The target is a C-type lectin domain-containing protein from butterflies (Papilionoidea), with the sequence: MSSFRIQVAFLLLFGTLLEAGLPKGFILNKATKNAYKLMYQSATWPVARDTCNELGAHLAVPRSQDEFFFIQKLVRGMHYPSINGTDNKLVVWLGINNLEDYKIWRNIYGEDIKKTGFSTWTGDNGKGFSNAPEEPHCGAIDAANPGLRDYWCHRRQPYICQIDLIRNNQ

The starting design is a 63-residue minibinder of three helices, with the sequence: DYVDEILKSFENPNPEMKKLMKAYMKKRKEKRAKGEKTIKTADEMMEELQETLKELEEEEKKQ

In silico complex, binder last:
């Protein structure tokens, strides 16, 4: 058996094992090498963060326009009647906030989103006058608009948990 | 128009999203027929979509 056929068989088997090893409800995106789970029981941003962490995941972080579009497809595909605990079912938490410094939006990796592959805000979101603790300081995605939105961290919202299948050292 | 471009971006929506889109487009068509302005900002669009979803959910509760 040639080395090439053994290598191809190994890669196909590894890909199959990778999918089979995902926790229940996680959807693999092979292009991003990330897996995503829709979370229907609404939570505040800190509770959503902690719940994702308990699953071995973190709140979803779009790092490219293509990844943002994929995450938005998941949001648009939610079964909205199953979402509970909120009045605003079309807004979904992401792993982004500016709580450490109101002028710097950081993802849950600690990165300034302006230094990543995606930091586009919709409308006037993310640009607000912000010295008041009651202003929206958590990042989200909505079902319609092609950019990030800010939202109040204490509101209960659906959210998306993400597992990184390939660690990025940058 | 911004809203029309966003609605076109909804490729192959699931049944729940299709219901929301139909209801929202019907409201926009009715507003245009009355001569009302329907050009909206990103935030205004989201508010209208959320209102439409709430209306659909209220209608289902009355069933």
């Amino acid at each position: 058996m040639s080395s090439f056929r053994i290598q191809v068989a190994f890669l196909l088997l590894f890909g199959t094992l990778l999918e089979a090893g995902l926790p229940k409800g996680f959807i693999l995106n092979k292009a991003t090498k990330n897996a995503y789970k829709l979370m229907y029981q609404s939570a505040t941003w800190p509770v959503a963060r902690d719940t994702c962490n308990e699953l071995g995941a973190h709140l979803a972080v779009p790092r490219s326009q293509d990844e943002f579009f994929f995450i938005q497809k998941l949001v648009r595909g939610m079964h909205y009647p199953s979402i509970n605990g909120t009045d605003n079912k079309l807004v979904v938490w992401l792993g982004i906030n500016n709580l450490e410094d109101y002028k710097i939006w950081r993802n849950i990796y600690g990165e300034d989103i302006k230094k990543t592959g995606f930091s586009t805000w919709t409308g006037d979101n993310g640009k607000g006058f912000s010295n008041a603790p009651e202003e929206p300081h958590c990042g989200a995605i909505d079902a319609a608009n092609p950019g990030l939105r800010d939202y109040w961290c204490h509101r209960r919202q659906p959210y998306i948990c993400q597992i990184d299948l390939i660690r990025n050292n940058q | 128009d911004y809203v029309d471009e966003i609605l076109k971006s909804f490729e192959n929506p699931n049944p729940e999203m299709k219901k929301l889109m139909k209801a929202y487009m019907k409201k926009r068509k009715e507003k245009r027929a009355k001569g009302e302005k329907t050009i909206k900002t990103a935030d205004e669009m989201m508010e209208e979509l959320q209102e439409t979803l709430k209306e659909l959910e209220e209608e289902e509760k009355k069933q």

The site consists mostly of target loops. Along one edge, the stretch from Arg76 to Pro81 meets binder Ser9, Phe10, Asn14, Glu16 and Met17. Target Leu90 is surrounded by binder Leu20, Met46, Gln50 and Leu53, while the target segment from Asp142 to Pro146 touches helices 1 and 3. Salt bridges join binder Asp43 to target Arg149 and binder Glu57 to target Lys89. All structures and outcomes here are computed predictions, with no laboratory measurement behind them.

Step 1 makes p.Leu20Phe in helix 2, and the variant is predicted to bind far more weakly than the starting design. Binder Leu20 rests against target Leu90, whereas the phenylalanine variant cannot be placed reliably on the target. Both side chains are hydrophobic, so the likely difficulty is fitting a larger, rigid ring into the cluster around Leu90.

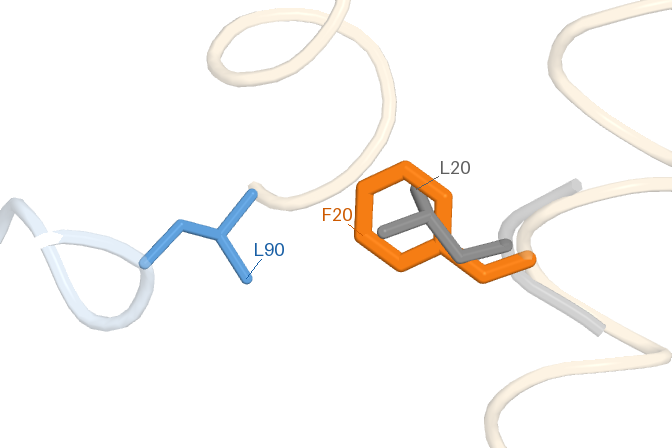
Close-up of p.Leu20Phe overlaid on the earlier pose beside target Leu90, with the old side chain gray, the new one orange and the target blue. Throughout, dashed lines are the polar contacts of just the one model drawn; the description keeps to bonds found in a majority of the models.

Step 2 builds p.Asn14Asp from the starting design, and the result is modelled as a much weaker binder. From the loop after helix 1, binder Asn14 hydrogen bonds to the backbone of target Gly77 and Met78. The variant has no dependable binding mode. Aspartate keeps the shape of asparagine but trades its amide donor for a negative charge, which would suit backbone carbonyls poorly.

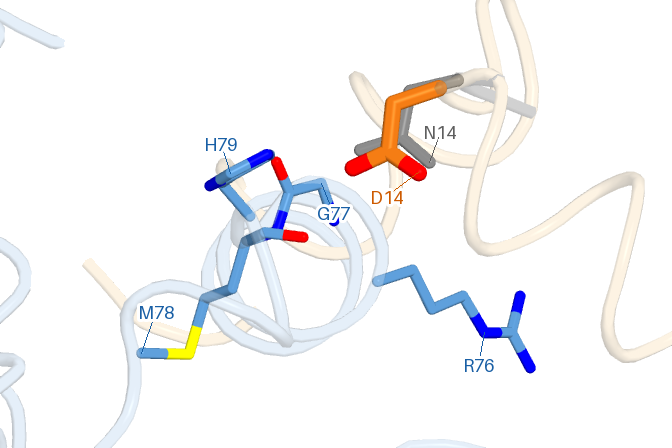
The p.Asn14Asp mutation overlaid on the earlier pose, with target Arg76, Gly77, Met78 and His79.

Step 3 combines p.Tyr2Asp, p.Leu49Phe and p.Gln50Asp, and the computed verdict is greatly reduced binding. Beforehand, binder Tyr2 hydrogen bonds to target Asn145, Leu49 grazes target Leu90 and Ala144, and Gln50 lies against target Asn88 and Leu90. The new complex is too uncertain to interpret. Added charge or added bulk could be responsible, and the mutations cannot be separated.

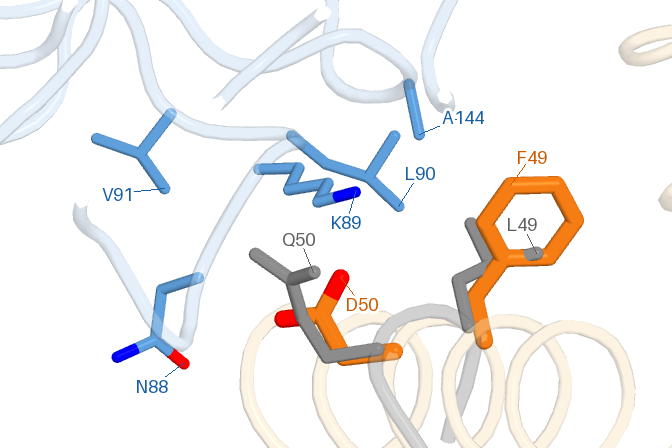
The p.Gln50Asp and p.Leu49Phe mutations overlaid on the earlier pose, near target Asn88, Leu90 and Ala144.

In step 4, p.Ile6Val in helix 1 is predicted to make little difference. Binder Ile6 contacts target Ala144 and Pro146, and the shorter valine retains only Ala144. The position appears to tolerate a smaller branched side chain, but with nothing gained, the starting design remains the best design so far.

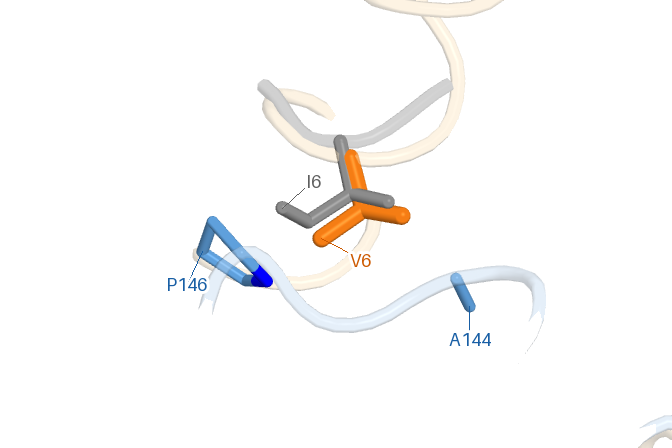
The p.Ile6Val mutation beside target Ala144 and Pro146.

When step 5 introduces p.Ala42Ser into helix 3, predicted binding improves. Binder Ala42 hydrogen bonds to target Asn145 through its backbone. Serine stays in contact with Asn145 and also touches and hydrogen bonds to target Thr122, suggesting that a small hydroxyl side chain suits this polar patch. Elsewhere, binder Leu49 settles against target Leu90, while Met45 loses its packing with target Ala144 and Lys54 with target Asp87. The mutation is carried forward.

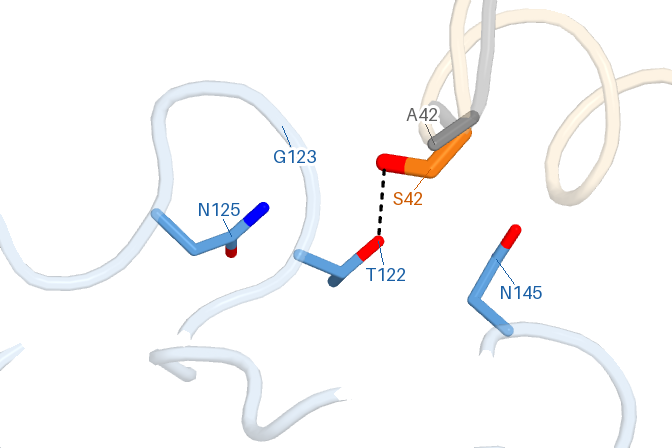
The p.Ala42Ser mutation with target Thr122, Gly123, Asn125 and Asn145.

For step 6, which joins p.Phe10Tyr, p.Glu16Lys and p.Gln50Met, binding is expected to fall sharply relative to the Ser42 design. There, binder Phe10 leans on target Arg76 and Glu16 on target Pro81, while Gln50 contacts target Asn88 and hydrogen bonds to the backbone of target Asp87. No trustworthy arrangement emerges for the variant. It adds a hydroxyl, reverses a charge and removes an amide together, so the cause is unresolved.

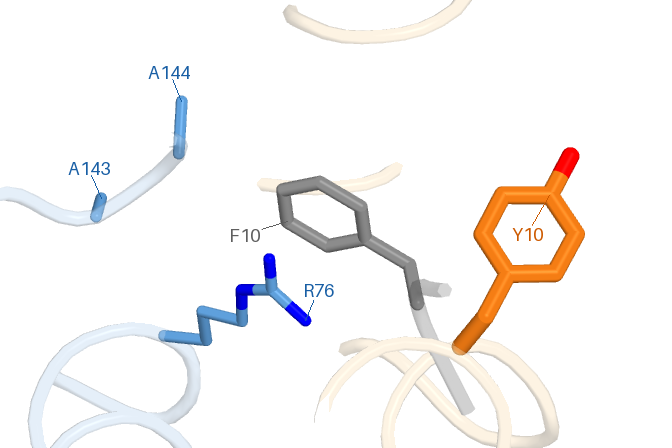
The p.Phe10Tyr mutation overlaid on the earlier pose, with target Arg76, Ala143 and Ala144.

Step 7 sets p.Asp43Leu against the best design so far, and the variant is predicted to bind far more weakly. Binder Asp43, in helix 3, forms a salt bridge with target Arg149. Leucine instead lies against target Thr122 and Arg149, and its backbone hydrogen bonds to target Asn145. Binder Met46 gains contact with target Ala144, but binder Tyr2 loses its hydrogen bond to Asn145, and Ile6 and Ser42 lose their packing with target Pro146 and Thr122, respectively. Nonpolar contact seems a poor substitute for the charge pair.

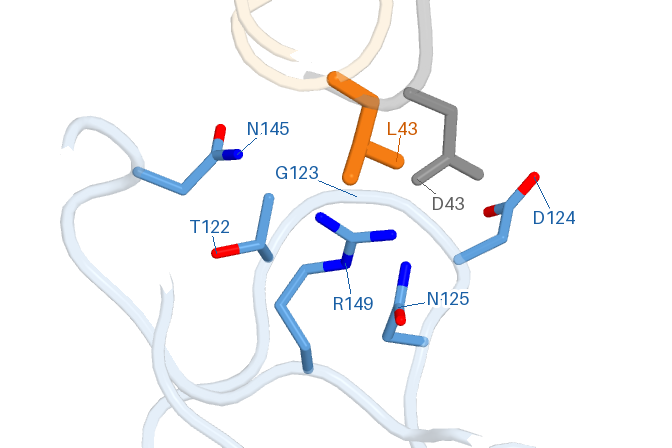
The p.Asp43Leu mutation with target Thr122, Asn125, Asn145 and Arg149.

Step 8 builds p.Ser9Gln into helix 1, giving a much weaker binder in the prediction. Binder Ser9 hydrogen bonds to target Arg76 through both backbone and side chain. Glutamine makes neither bond and only brushes target Pro146, and binder Ser42 again loses its packing with target Thr122. The longer side chain probably cannot reproduce serine's close approach to the arginine, although it too is polar.

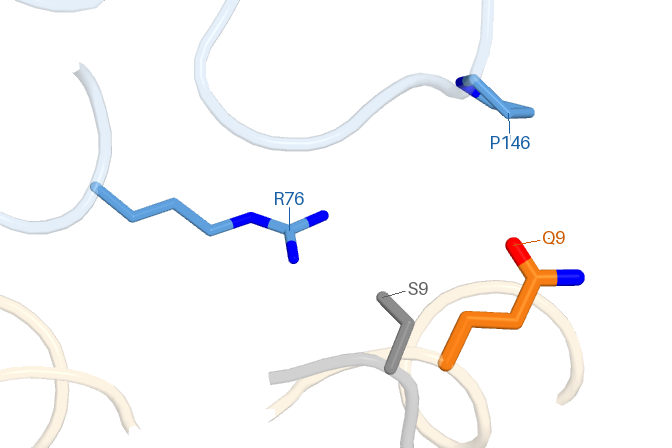
The p.Ser9Gln mutation with target Arg76 and Pro146.

In step 9, the computed verdict on p.Asn14Thr is a large loss of binding. The variant has no well-defined position on the target, where binder Asn14 had bonded to the backbone of target Gly77 and Met78. Threonine can donate a hydrogen bond but is shorter and branched near the backbone. Together with the aspartate result, this suggests that the position needs both the reach and the donor of asparagine.

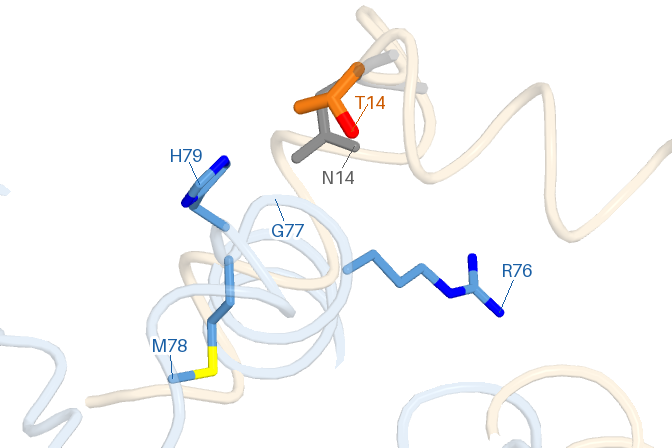
The p.Asn14Thr mutation overlaid on the earlier pose, with target Arg76 through His79.

In step 10, p.Tyr2Lys is predicted to impair binding severely. Binder Tyr2, at the beginning of helix 1, hydrogen bonds to target Asn145, and the lysine variant yields no reliable complex. A flexible, charged chain may be a poor replacement for a ring that holds its hydroxyl in place. The loss in step 3, which also removes this tyrosine, is consistent with that reading.

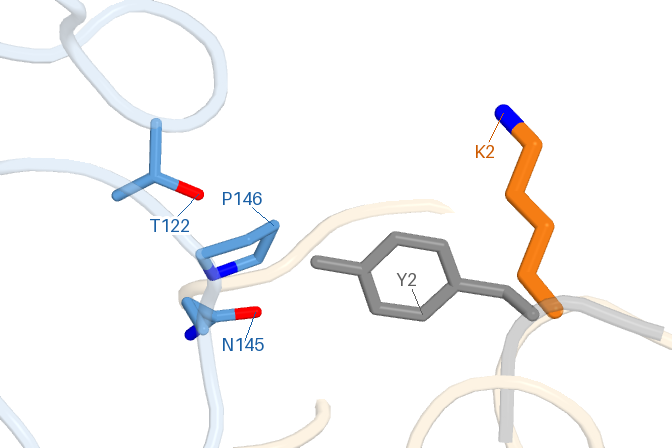
The p.Tyr2Lys mutation with target Thr122, Asn145 and Pro146.

When step 11 introduces p.Lys54Leu into helix 3, modelled binding declines. Both side chains make only glancing contact with target Asp87, and binder Leu53 gains contact with target Tyr80, so the contacts do not explain the decline. One possibility is the loss of a longer-range attraction between the lysine and the aspartate.

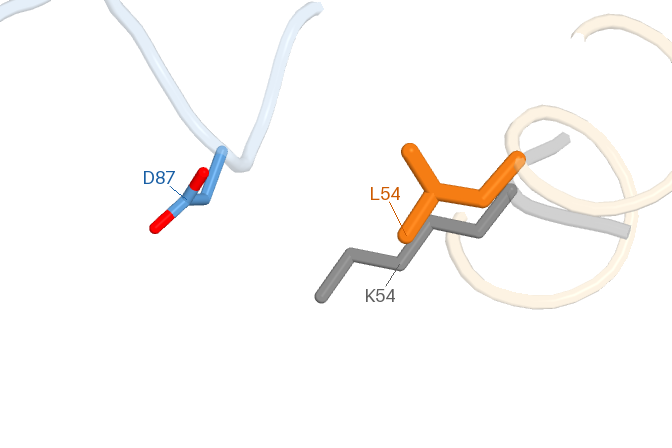
The p.Lys54Leu mutation beside target Asp87.

For p.Lys8Glu, in step 12, binding is expected to fall. Neither residue at this helix 1 position holds a lasting contact with the target, and the one change elsewhere is new packing between binder Asn14 and target Gly77. The charge reversal might disturb the binder's helix or its overall electrostatics, but the interface shows no direct cause.

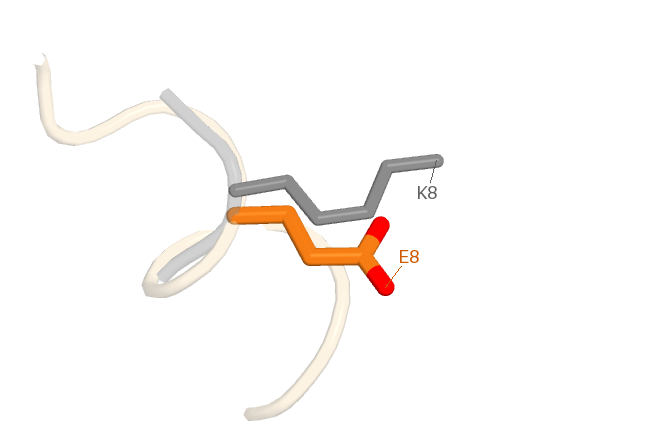
The p.Lys8Glu mutation, with no target residue near enough to draw.

Step 13 compares p.Met17Ala with the best design so far, and predicted binding is far weaker. From helix 2, binder Met17 reaches target Arg76 and Tyr80. With alanine, the binder's placement becomes uncertain. A long, flexible methionine can mould itself to an aromatic ring and an arginine stem, whereas a methyl group probably leaves a gap.

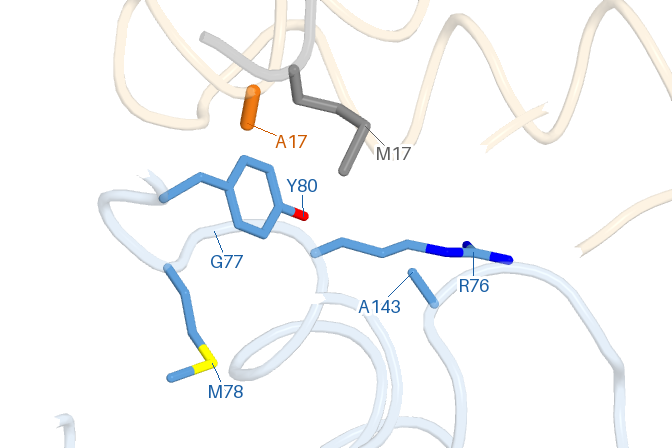
The p.Met17Ala mutation with target Arg76, Met78, Tyr80 and Ala143.

Step 14 builds p.Met46Val, p.Leu49Tyr and p.Leu53Thr into helix 3, and the variant is modelled as a much weaker binder. All three original residues contact target Leu90, and binder Met46 also meets target Asp142. The variant finds no convincing fit. Disruption of the nonpolar cover over Leu90 is a plausible cause, though no single mutation can be blamed.

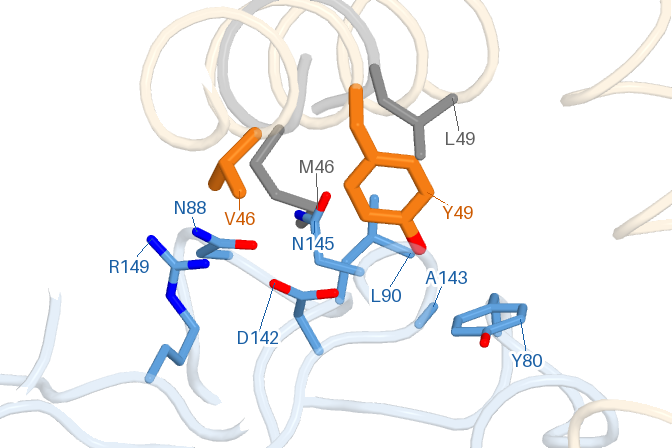
The p.Met46Val and p.Leu49Tyr mutations overlaid on the earlier pose, near target Tyr80, Leu90 and Asp142.

Step 15 combines p.Leu20Met, p.Ser42Leu and p.Asp43Ser, and the computed verdict is sharply reduced binding. The mutations alter the binder's contact with target Leu90 and remove the side chains that bond to target Thr122 and Arg149. The resulting geometry is unreliable. Steps 5 and 7 suggest that both polar residues matter, but their shares of this loss are unknown.

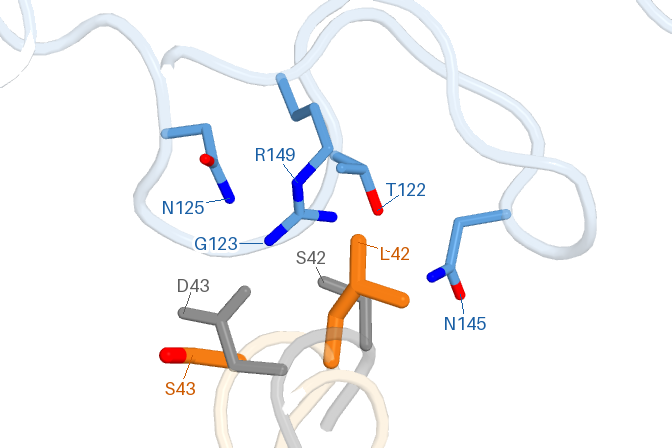
The p.Ser42Leu and p.Asp43Ser mutations overlaid on the earlier pose, near target Thr122, Asn145 and Arg149.

In step 16, p.Lys8Asp brings a large predicted impairment. As with glutamate, binder position 8 has no stable partner on the target, and binder Asn14 gains packing with target Gly77, leaving the loss unexplained by contacts. That both acids are unfavorable points to charge, and aspartate's lower helix propensity may account for its larger effect.

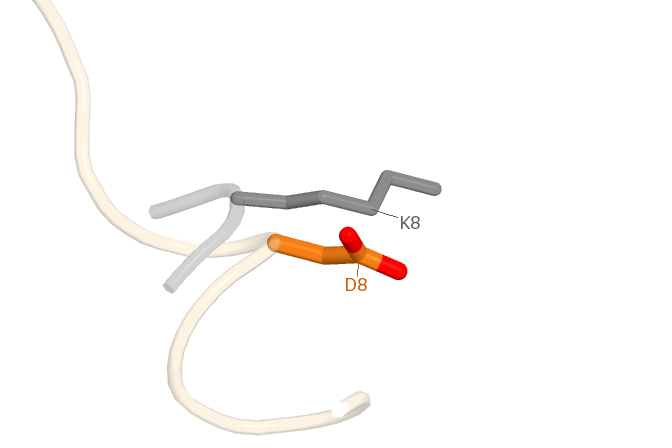
The p.Lys8Asp mutation, with no target residue within drawing range.

When step 17 introduces p.Glu16Asp into helix 2, predicted binding declines steeply. Binder Glu16 rests on target Pro81, whereas aspartate only skims target His79, Tyr80 and Pro81. Binder Asn14 again gains packing with target Gly77. Because the charge is preserved, the likely cause is the reach lost with one methylene group.

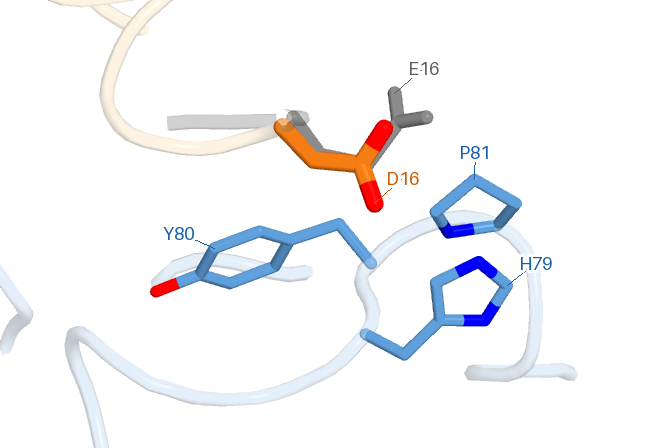
The p.Glu16Asp mutation with target His79, Tyr80 and Pro81.

For step 18, which combines p.Glu11Lys, p.Asn12Ser and p.Arg32Lys, binding is expected to rise. In the loop after helix 1, binder Glu11 only grazes target Lys73, whereas Lys11 hydrogen bonds through its backbone to target Arg76. Binder Ser12 lightly touches Arg76, where Asn12 had no consistent partner, and position 32 in helix 2 has none before or after. Binder Glu16 gains a hydrogen bond to target His79, and Asn14 trades its bond to target Gly77 for packing. Binder Ser9 loses a hydrogen bond to Arg76, and Leu49 its packing with target Leu90. The loop may be seated more favorably, but no mutation can be credited alone. All three are carried forward with Ser42.

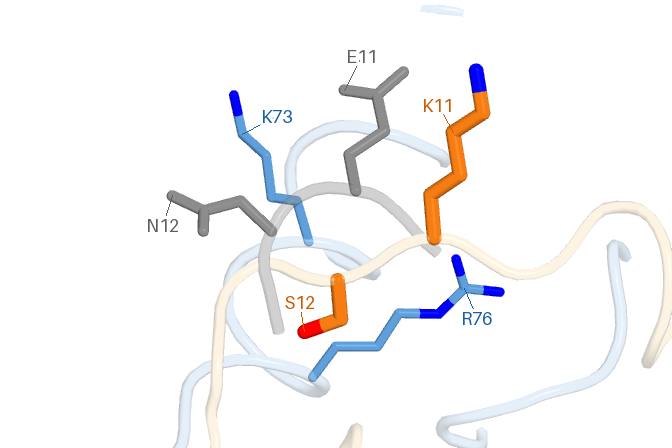
The p.Glu11Lys and p.Asn12Ser mutations with target Lys73 and Arg76.

Step 19 adds p.Ile39Ser, and the variant is predicted to bind more tightly than the best design so far. This position lies in the loop between helices 2 and 3, and neither residue engages the target persistently. Binder Ile6 loses contact with target Ala144, which does not explain the gain. Serine may act indirectly, through the shape of the loop. The mutation is kept.

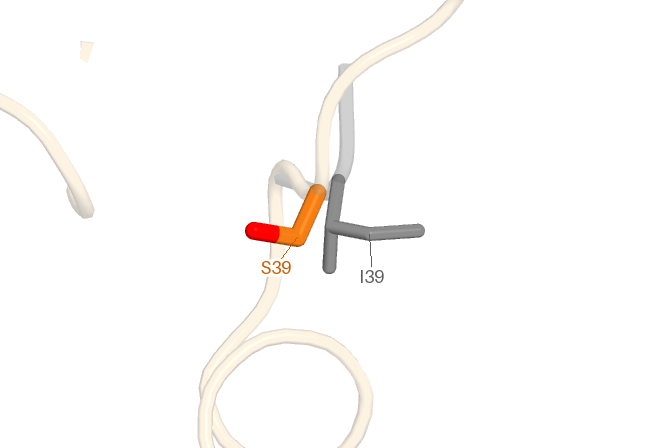
The p.Ile39Ser mutation, with no target residue close enough to show.

The best design overall carries p.Glu11Lys, p.Asn12Ser, p.Arg32Lys, p.Ile39Ser and p.Ala42Ser. It is predicted to bind far better than the starting design, with a confidently modelled interface, and its sequence is: DYVDEILKSFKSPNPEMKKLMKAYMKKRKEKKAKGEKTSKTSDEMMEELQETLKELEEEEKKQ

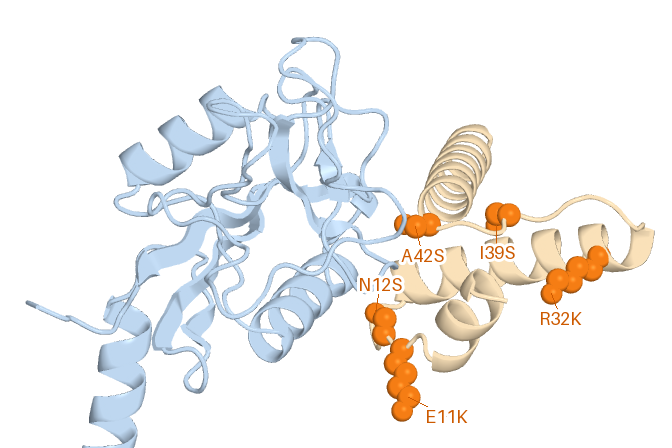
The whole final complex, with the target pale blue, the binder pale orange and side chains that differ from the start as orange spheres.

Against this target, the predictions favor a nonpolar cluster flanked by closely fitted polar contacts. Binder Leu20, Met46 and Leu53 cover target Leu90, while Gln50 hydrogen bonds to the neighboring target backbone and Glu57, never mutated, pairs with target Lys89. Of these, only Leu20 is tested alone. At the polar patch of target Thr122, Asn125, Asn145 and Arg149, the favored binder residues are tyrosine at position 2, a small hydroxyl side chain at 42 and an acidic aspartate at 43.

Along target Arg76 to Pro81, the predictions favor an asparagine amide at binder position 14, the full length of glutamate at 16 and a long nonpolar methionine at 17, with Phe10 and the backbone of Lys11 meeting target Arg76. Serine is preferred to glutamine at position 9, although its bonds are absent from the final interface, and position 6 accepts isoleucine or valine. Outside the main contacts, lysine is favored at 8 and 54, and serine at 39. The predictions argue against phenylalanine at 20, leucine at 43, lysine at 2, acids at 8, shorter side chains at 16 or 17, and even seemingly conservative replacements of Asn14.